User: One tryptophan stands out on a patch of alkyl hydroperoxide reductase AhpD from Alteromonas, among helices that also offer tyrosine, prolines and charged residues. What does a small binder protein need to settle there? These are the two chains.

Target, AhpD: MTNALTPNYLYQHYPNIPTSLTSLVSEHTSDALPSKLIHLVRLLASQINNCEFCQNMHIQEALKDGDTLQRIDALPTWKSCLLFTEQEKQALLWTKTLTLLHENNNIADEYKDTLEAFGEQRFMALTTVILQINSWNRIAKGLGF

Starting binder, 76 residues: GIEELVEEIKEFFRELRKNPKLTDDEILDLVYDEAVKRRLEWLKENPGVKLKPDEYGMGFPNKVFKEVLAELKKDN

Modelled complex:
């Protein structure tokens, strides 16, 4: 009972935070990418950030939109997994890179490859989704939701 | 649809408000927990239903809280 901030306190007293983060991924942004890819991106970021609350949400969303338990179970080892397309792997690489900024010395190459794989609009949509989920992971895990 | 789920959670909120032993903060905490729980179950029971971006992930608790807090403010 030493947690000073609760979910209701956040939504009641700092509503701009959840409202702005929700708005960050508009319908235009969301429509630029396949829903299944968005769920994989959000799930991988949540796994990397060790946010169990967010992981459970995004597993259920992936299943609802037609992904499989096999692909979800394989996601932590996505790089060597034949269940993911090359485009999916490129998005997951970008997700890892932006989530773990301190661990990557090759961002310029990954930027170029990801931009080439998606084109500017879809690349920026992907980047925006990654920013949003990383912020939600920090709120959910950091505040103990 | 998911709007019906939101209305069910708002009814849960209204039932909690009838209990004079609960503070507004306690009610809001209970509403958050119930919203998360019911959404997870709803997703399992409703495959293939299209959702708006604010109805996925943390967008859904935000959607519920905006409506519940609006009702709370009307009474204050």
């Amino acid at each position: 009972m030493t947690n000073a901030l609760t979910p209701n306190y956040l939504y009641q007293h700092y509503p701009n935070i959840p409202t702005s983060l929700t708005s960050l991924v508009s319908e235009h942004t969301s429509d630029a990418l396949p829903s299944k890819l968005i769920h994989l991106v959000r799930l991988l970021a949540s796994q990397i950030n060790n946010c169990e609350f967010c992981q459970n949400m995004h597993i259920q969303e992936a299943l609802k939109d037609g992904d499989t338990l096999q692909r979800i179970d394989a996601l932590p080892t996505w790089k060597s997994c034949l269940l993911f397309t090359e485009q999916e792997k490129q998005a997951l690489l970008w997700t890892k890179t932006l989530t773990l900024l301190h661990e990557n010395n090759n961002i310029a190459d990954e930027y170029k490859d990801t931009l080439e794989a998606f084109g500017e609009q879809r690349f920026m949509a992907l980047t925006t989704v990654i920013l949003q989920i990383n912020s939600w992971n920090r709120i959910a895990k950091g505040l103990g939701f | 649809g998911i709007e019906e789920l939101v209305e069910e959670i708002k009814e849960f909120f209204r039932e909690l408000r009838k209990n004079p032993k609960l503070t507004d903060d306690e009610i809001l905490d209970l509403v958050y927990d119930e919203a998360v729980k019911r959404r997870l179950e709803w997703l399992k029971e409703n495959p293939g239903v299209k959702l708006k971006p604010d109805e996925y992930g943390m967008g859904f608790p935000n959607k519920v809280f905006k409506e519940v807090l609006a009702e709370l403010k009307k009474d204050n």

Model: That tryptophan is the target's Trp136. Around it lie greasy residues such as Phe53 and Met57, a stretch with Tyr11, Pro18 and Thr19, and a charged side with Arg42, Glu61, Lys64 and Asp65. All structures and outcomes discussed here are computed, not measured. The starting binder has no confidently predicted placement on the target, so its contacts can't be described.

User: Then take the first step, N62Y, in the binder's third helix. What does it do?

Model: It comes out far ahead in the prediction and becomes the incumbent. The old Asn62 has no reliable contacts to compare, but Tyr62 sits against the target's Tyr11, Pro18 and Thr19 and hydrogen-bonds to Thr19. A likely reason is that tyrosine brings both a broad aromatic ring and a hydroxyl, where asparagine is small and wholly polar.

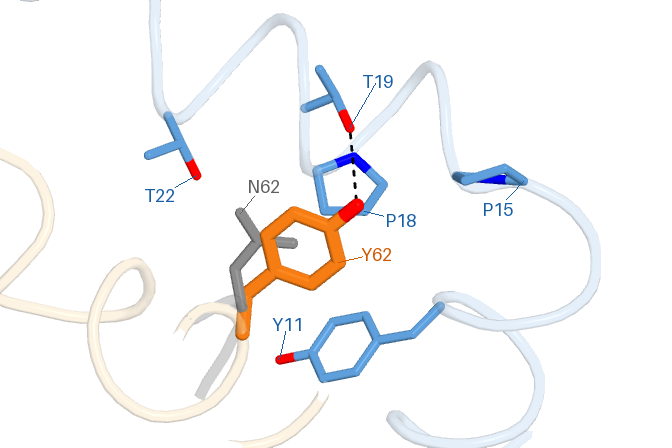
N62Y in close-up, with the old side chain gray, the new one orange and the target's Tyr11, Pro15, Pro18, Thr19 and Thr22 blue. These views use one predicted model apiece and draw its polar contacts as dashes; a bond that most other predictions lack is treated as absent in the text.

User: The next step pairs V49E, in a loop, with F65V, one helical turn past Tyr62. How does the pair fare?

Model: It scores below the incumbent, which stays. Residue 49 hydrogen-bonds to the target's Lys64 through its backbone, and does so with either side chain. Phe65 touches Tyr11 and Gln12; Val65 keeps only Tyr11, perhaps because it is smaller. Tyr62 also shifts, trading its hydrogen bond to Thr19 for one to the backbone of Pro7 and touching Pro7 and Trp136, while the binder's Tyr32 loses Tyr11. The two substitutions can't be separated here.

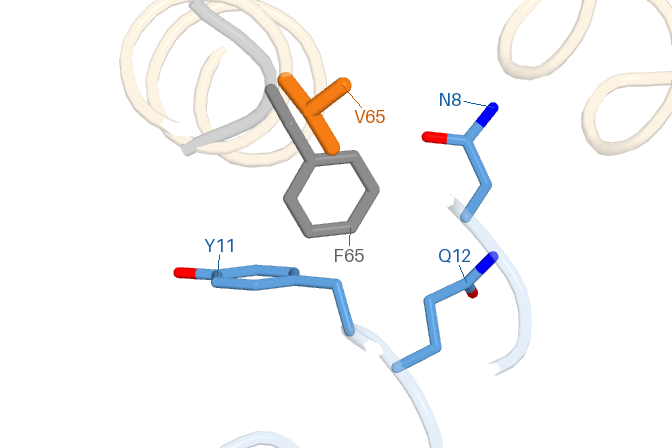
F65V in close-up, with the target's Asn8, Tyr11 and Gln12.

User: What if position 65 changes alone, as F65M?

Model: Far behind: the predicted placement is lost, and the incumbent stays. Phe65 was resting on Tyr11 and Gln12, but with no reliable pose for Met65, the contacts can't say why the exchange fails.

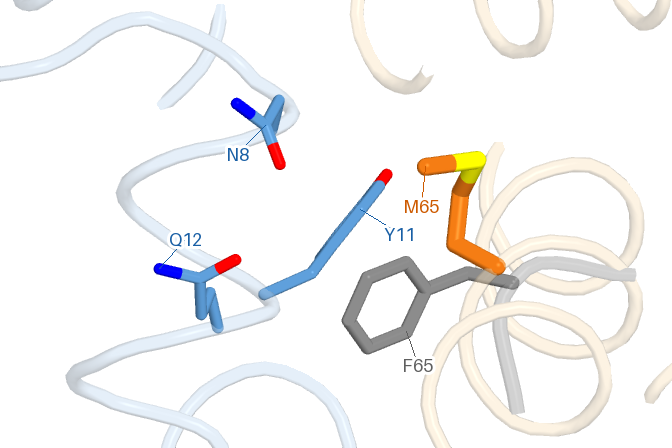
F65M in close-up, with the target's Asn8, Tyr11 and Gln12.

User: Now L28K, in the second helix, together with F65V.

Model: This step also scores far below the incumbent, with no dependable placement, and neither substitution is kept. Leu28 lies against the target's Asn8, and Phe65 against Tyr11 and Gln12. F65V kept a pose when paired with V49E, so L28K may be the more harmful half, swapping a greasy side chain for a charged one. That remains an inference, since L28K is not tried alone.

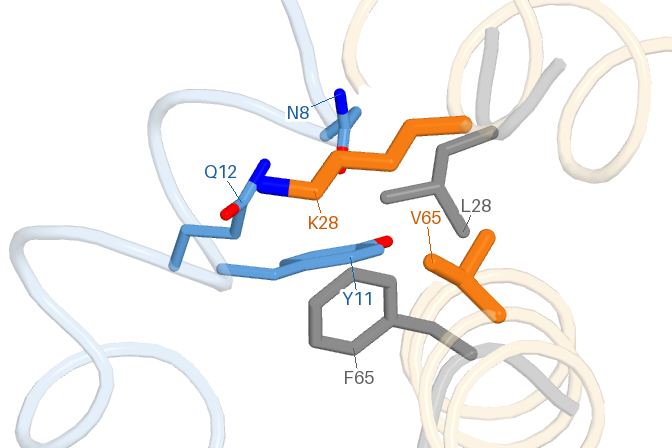
L28K and F65V, with the variant laid onto the earlier design's pose beside the target's Asn8, Tyr11 and Gln12.

User: Further along the same helix, what about L40P with W42M?

Model: The pair falls far behind and the pose goes with it, so the incumbent holds. Leu40 had been touching the target's Gln60, and Trp42 its Lys64. Proline tends to disrupt a helix, which may be part of the trouble, though W42M could contribute too.

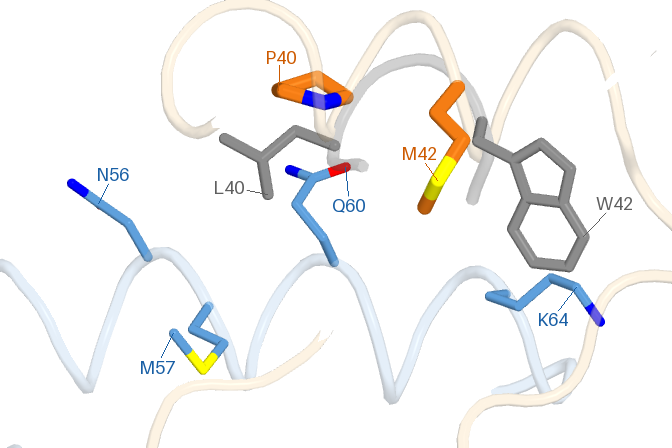
L40P and W42M in close-up, with the target's Asn56, Met57, Gln60 and Lys64.

User: And a gentler change at that position, L40F?

Model: It comes out behind, though the placement survives; Leu40 stays. Phe40 actually reaches more of the target, adding Asn56 and Met57 to Gln60, and the binder's Pro53 gains Ser30. The contacts don't explain the loss. More touching is not automatically better.

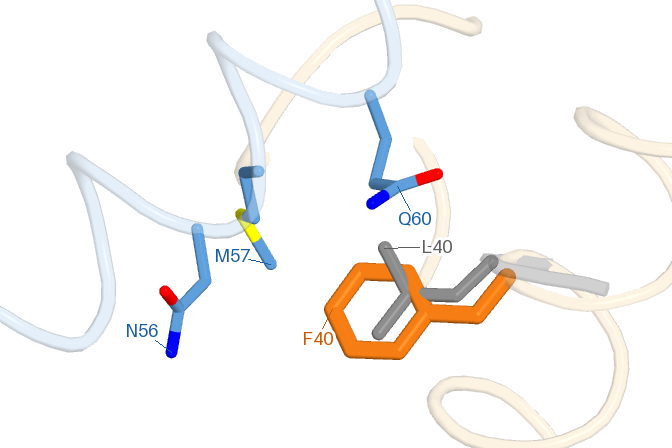
L40F in close-up, with the target's Asn56, Met57 and Gln60.

User: The next step makes three substitutions: D25Q, V49Y and Y62W.

Model: Together they score far below the incumbent and lose the pose, so none is carried forward. At stake were Asp25's hydrogen bond to Gln12, the backbone bond from residue 49 to Lys64, and Tyr62's contacts with Tyr11, Pro18 and Thr19. Tryptophan is aromatic but lacks tyrosine's hydroxyl, which may matter near Thr19. Blame can't be divided among the three.

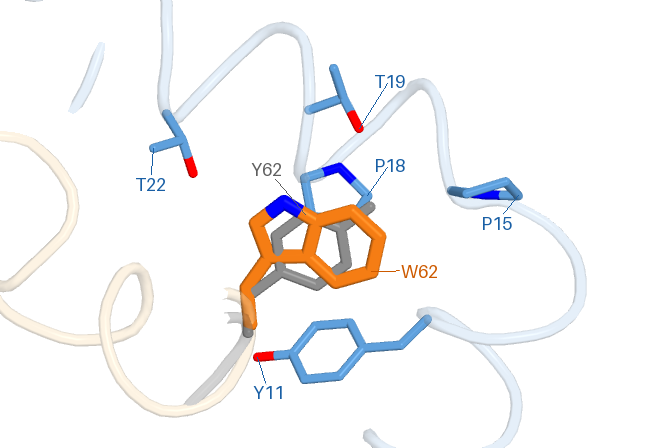
Y62W in close-up, with the target's Tyr11, Pro15, Pro18, Thr19 and Thr22.

User: Over on the charged side, what does Y56E do in the loop before the third helix?

Model: It comes out level with the incumbent, so Tyr56 stays. Tyr56 touches the target's His39 and Glu61 and hydrogen-bonds to Asp65. Glu56 gives that up for a salt bridge with Arg42, and the binder's Lys50 gains one with Asp31. The new charge pairs may roughly repay the lost tyrosine contacts.

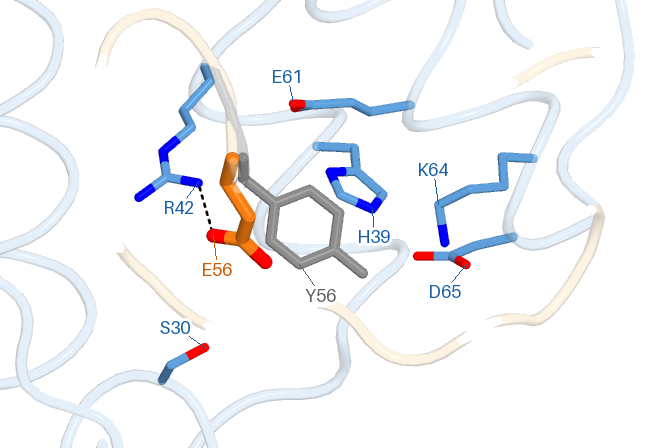
Y56E in close-up, with the target's Ser30, His39, Arg42, Glu61, Lys64 and Asp65.

User: Does adding R17K, in the first helix, to Y56E change the picture?

Model: No, the prediction is again about even, and neither substitution is adopted. Residue 17 has no lasting contact with the target as arginine or as lysine, and both are positively charged. Glu56 makes the same salt bridge with Arg42, and Lys50 again pairs with Asp31.

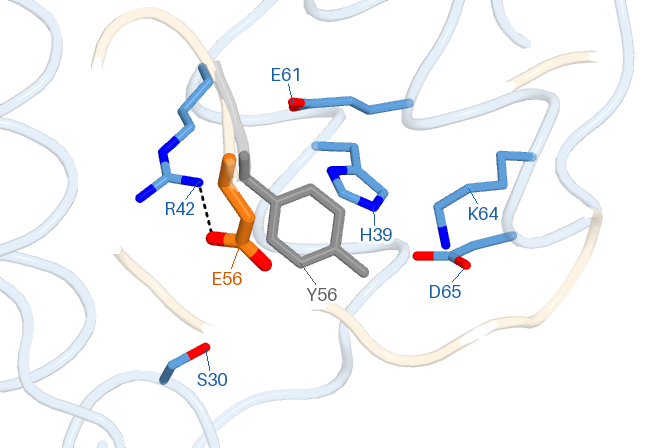
Y56E, from the step that also carries R17K, with the target's Ser30, His39, Arg42, Glu61, Lys64 and Asp65.

User: Two loop positions next: N46W and G57K.

Model: Far behind, with no trustworthy placement, so the incumbent remains. Asn46 has only a marginal contact with Lys64, whereas Gly57 hydrogen-bonds to the target's Glu61 through its backbone. Lysine adds a long side chain where glycine has none, which may crowd that spot, but N46W is an equally open suspect.

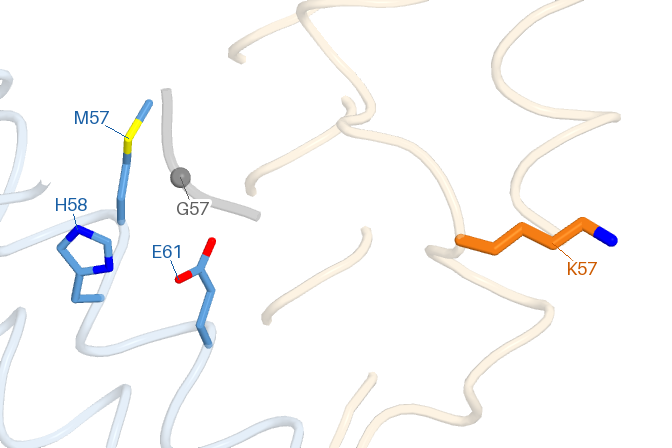
G57K, with the variant laid onto the earlier design's pose beside the target's Met57, His58 and Glu61.

User: Back in the second helix, how do L28Y and L43V do together?

Model: They score far below the incumbent, and the pose is lost; both leucines stay. Leu28 rests on Asn8, and Leu43 on Gln60 and Lys64. Valine is smaller than leucine and may fill less of the space at 43, but the step doesn't show which substitution does the damage.

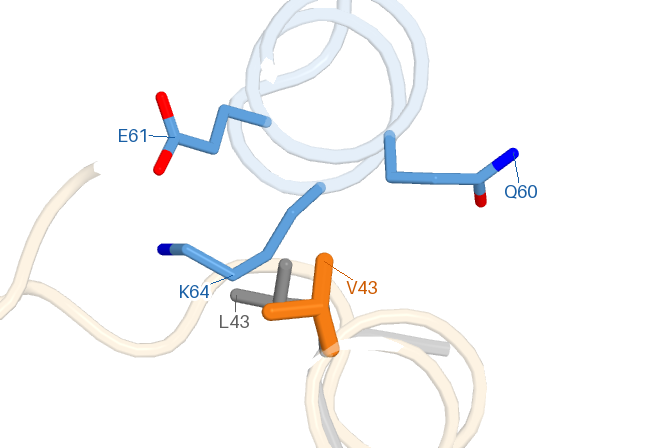
L43V in close-up, with the target's Gln60, Glu61 and Lys64.

User: Now R39Y, F65M and L69I, all in one step.

Model: This trio comes out ahead in the prediction, and all three substitutions join the incumbent. Arg39's salt bridge with Glu61 gives way to a hydrogen bond from Tyr39 to the same residue. Met65 keeps Tyr11 but not Gln12, while Ile69, where leucine had no lasting contact, now touches both. Leu28 gains Gln12, Leu40 gains Met57 and Leu43 gains Glu61. Ile69 may make up for what Met65 gives away, which would fit F65M failing alone, but no variant isolates the cause.

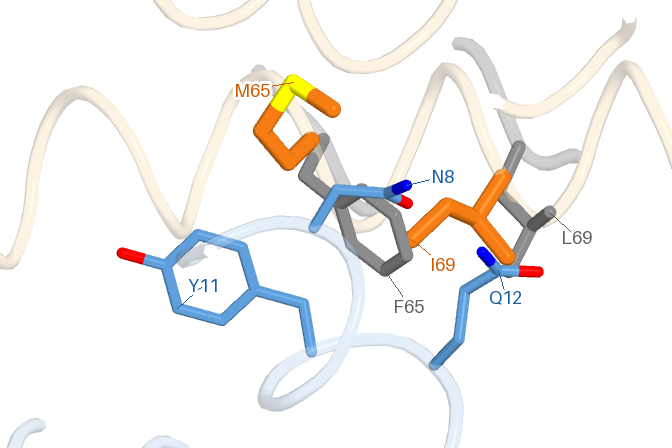
F65M and L69I in close-up, with the target's Asn8, Tyr11 and Gln12.

User: From that new incumbent, try D29R, G57A and I69R.

Model: The result is far behind, without a reliable pose, and the incumbent stands. Asp29 hydrogen-bonds to Asn8, Gly57 bonds to Glu61 through its backbone, and Ile69 lies on Tyr11 and Gln12. Arginine at 69 would put a charge where a greasy side chain was resting, a plausible problem, though any of the three could be responsible.

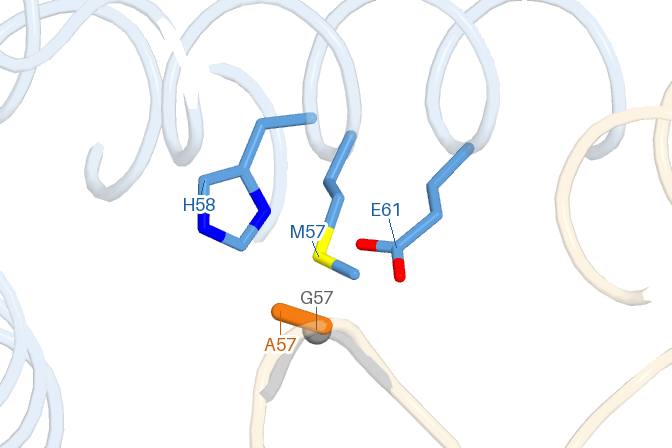
G57A, with the variant laid onto the earlier design's pose beside the target's Met57, His58 and Glu61.

User: What happens when both loop and helix tyrosines turn greasy, Y56I with Y62L?

Model: The pair scores below the incumbent, which is kept. Ile56 holds on to Glu61 but loses His39 and the hydrogen bond to Asp65. Leu62 still meets Tyr11 and Pro18 and picks up Thr22, yet drops Thr19 and its hydrogen bond. Tyr39 now touches Met57 and Glu61, while Leu40 and Pro61 lose Met57 and Pro53 loses Ser30. Neither new side chain can hydrogen-bond, which may account for some of the deficit.

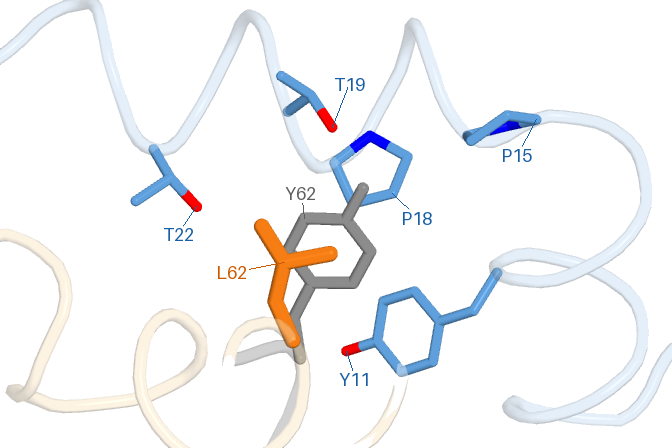
Y62L in close-up, with the target's Tyr11, Pro15, Pro18, Thr19 and Thr22.

User: And larger side chains in the second helix, V36W and L43W?

Model: Far behind again, and no confident placement remains, so neither enters the incumbent. Val36 sits against Phe53 and Met57, and Leu43 against Gln60, Glu61 and Lys64. Tryptophan is much bulkier than either and may not fit, though the two sites aren't tested separately.

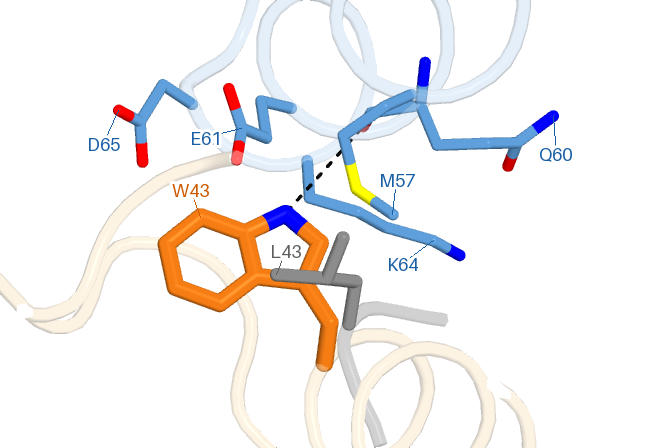
L43W in close-up, with the target's Met57, Gln60, Glu61, Lys64 and Asp65.

User: Next come Y32F, G59A and Y62E.

Model: They finish about even with the incumbent and are not adopted. Phe32 keeps Pro7 and Tyr11 and adds Phe53 and Phe145; Ala59 settles on Thr22, which Gly59 scarcely reached. Glu62 still touches Tyr11 and Pro18 and hydrogen-bonds to Thr19, but loses Thr19 packing. Tyr39 also gains Glu61, and Leu40 gains Asn56. Contacts gained elsewhere may offset the loss of an aromatic ring at 62.

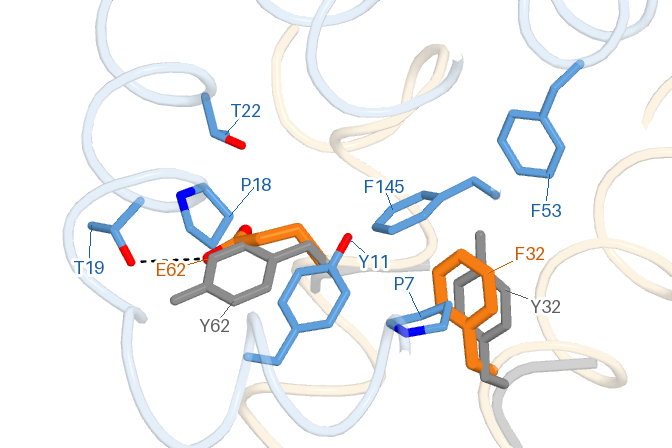
Y32F and Y62E in close-up, with the target's Pro7, Tyr11, Pro18, Thr19, Thr22, Phe53 and Phe145.

User: What about returning to Y56E, this time with D54E in the same loop?

Model: The combination comes out ahead in the prediction, and both substitutions are carried forward. Glu54 makes only a faint contact with Thr22, where Asp54 had none that lasted. Glu56 trades Tyr56's contacts with His39, Glu61 and Asp65 for a salt bridge with Arg42, despite sitting near the like-charged Asp65. Leu28 gains a backbone hydrogen bond to Asn8, while Asp25 loses Gln12 and Leu51 loses Lys64. Y56E was merely level in an earlier background, so the gain may depend on D54E or on the changed surroundings.

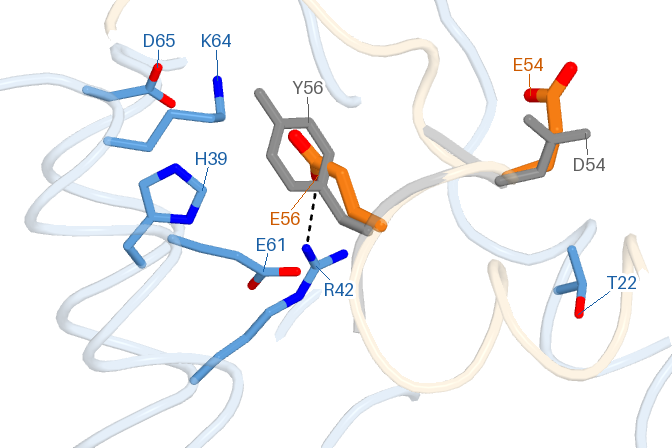
D54E and Y56E in close-up, with the target's Thr22, His39, Arg42, Glu61, Lys64 and Asp65.

User: Which design is best overall, and what does this target want from a binder?

Model: The best is this latest incumbent, carrying N62Y, R39Y, F65M, L69I, D54E and Y56E. It scores far above the start, with a confidently predicted interface, though whether it really binds is unknown.

Best design: GIEELVEEIKEFFRELRKNPKLTDDEILDLVYDEAVKRYLEWLKENPGVKLKPEEEGMGFPYKVMKEVIAELKKDN

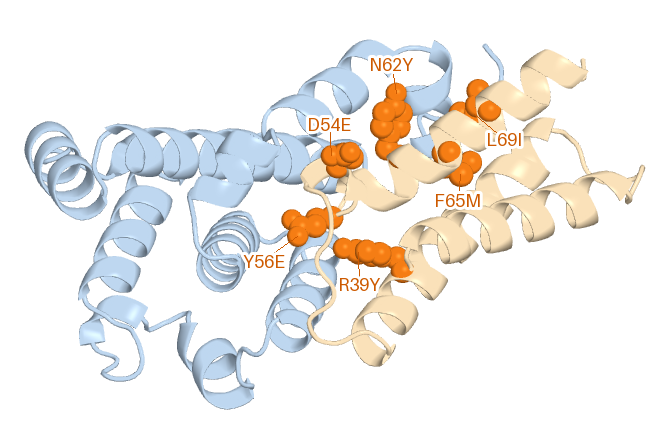
The whole final complex, with the target pale blue, the binder pale orange and the side chains that differ from the start as orange spheres.

For the stretch around Tyr11, Pro18 and Thr19, the predictions favor tyrosine at 62, the one large gain seen from a single substitution. Glutamate there comes out level only alongside other changes, and the steps containing leucine or tryptophan fall behind. Nearby, methionine at 65 and isoleucine at 69 work as part of a set that includes Tyr39; methionine at 65 alone does not.

Along the second helix, the predictions favor keeping modest greasy side chains: Leu28 by Asn8, Val36 by Phe53 and Met57, Leu40 by Met57 and Gln60, and Leu43 by Gln60, Glu61 and Lys64. Every step that alters one of them scores lower, although only L40F is tested alone. Met58, never varied, covers Trp136, Phe53, Met57 and Phe145.

On the charged side, Tyr39 hydrogen-bonds to Glu61, Glu56 pairs with Arg42, and Lys50 pairs with Asp31. Glutamate at 56 ranges from level to ahead depending on its company. Gly57 is best left alone, with some doubt, since both steps that change it also change other residues.

What to avoid, on these predictions, is charge at 28 or 69, proline at 40, and tryptophan at 36 or 43. Most of those warnings come from combined substitutions, so they are cautions rather than rules.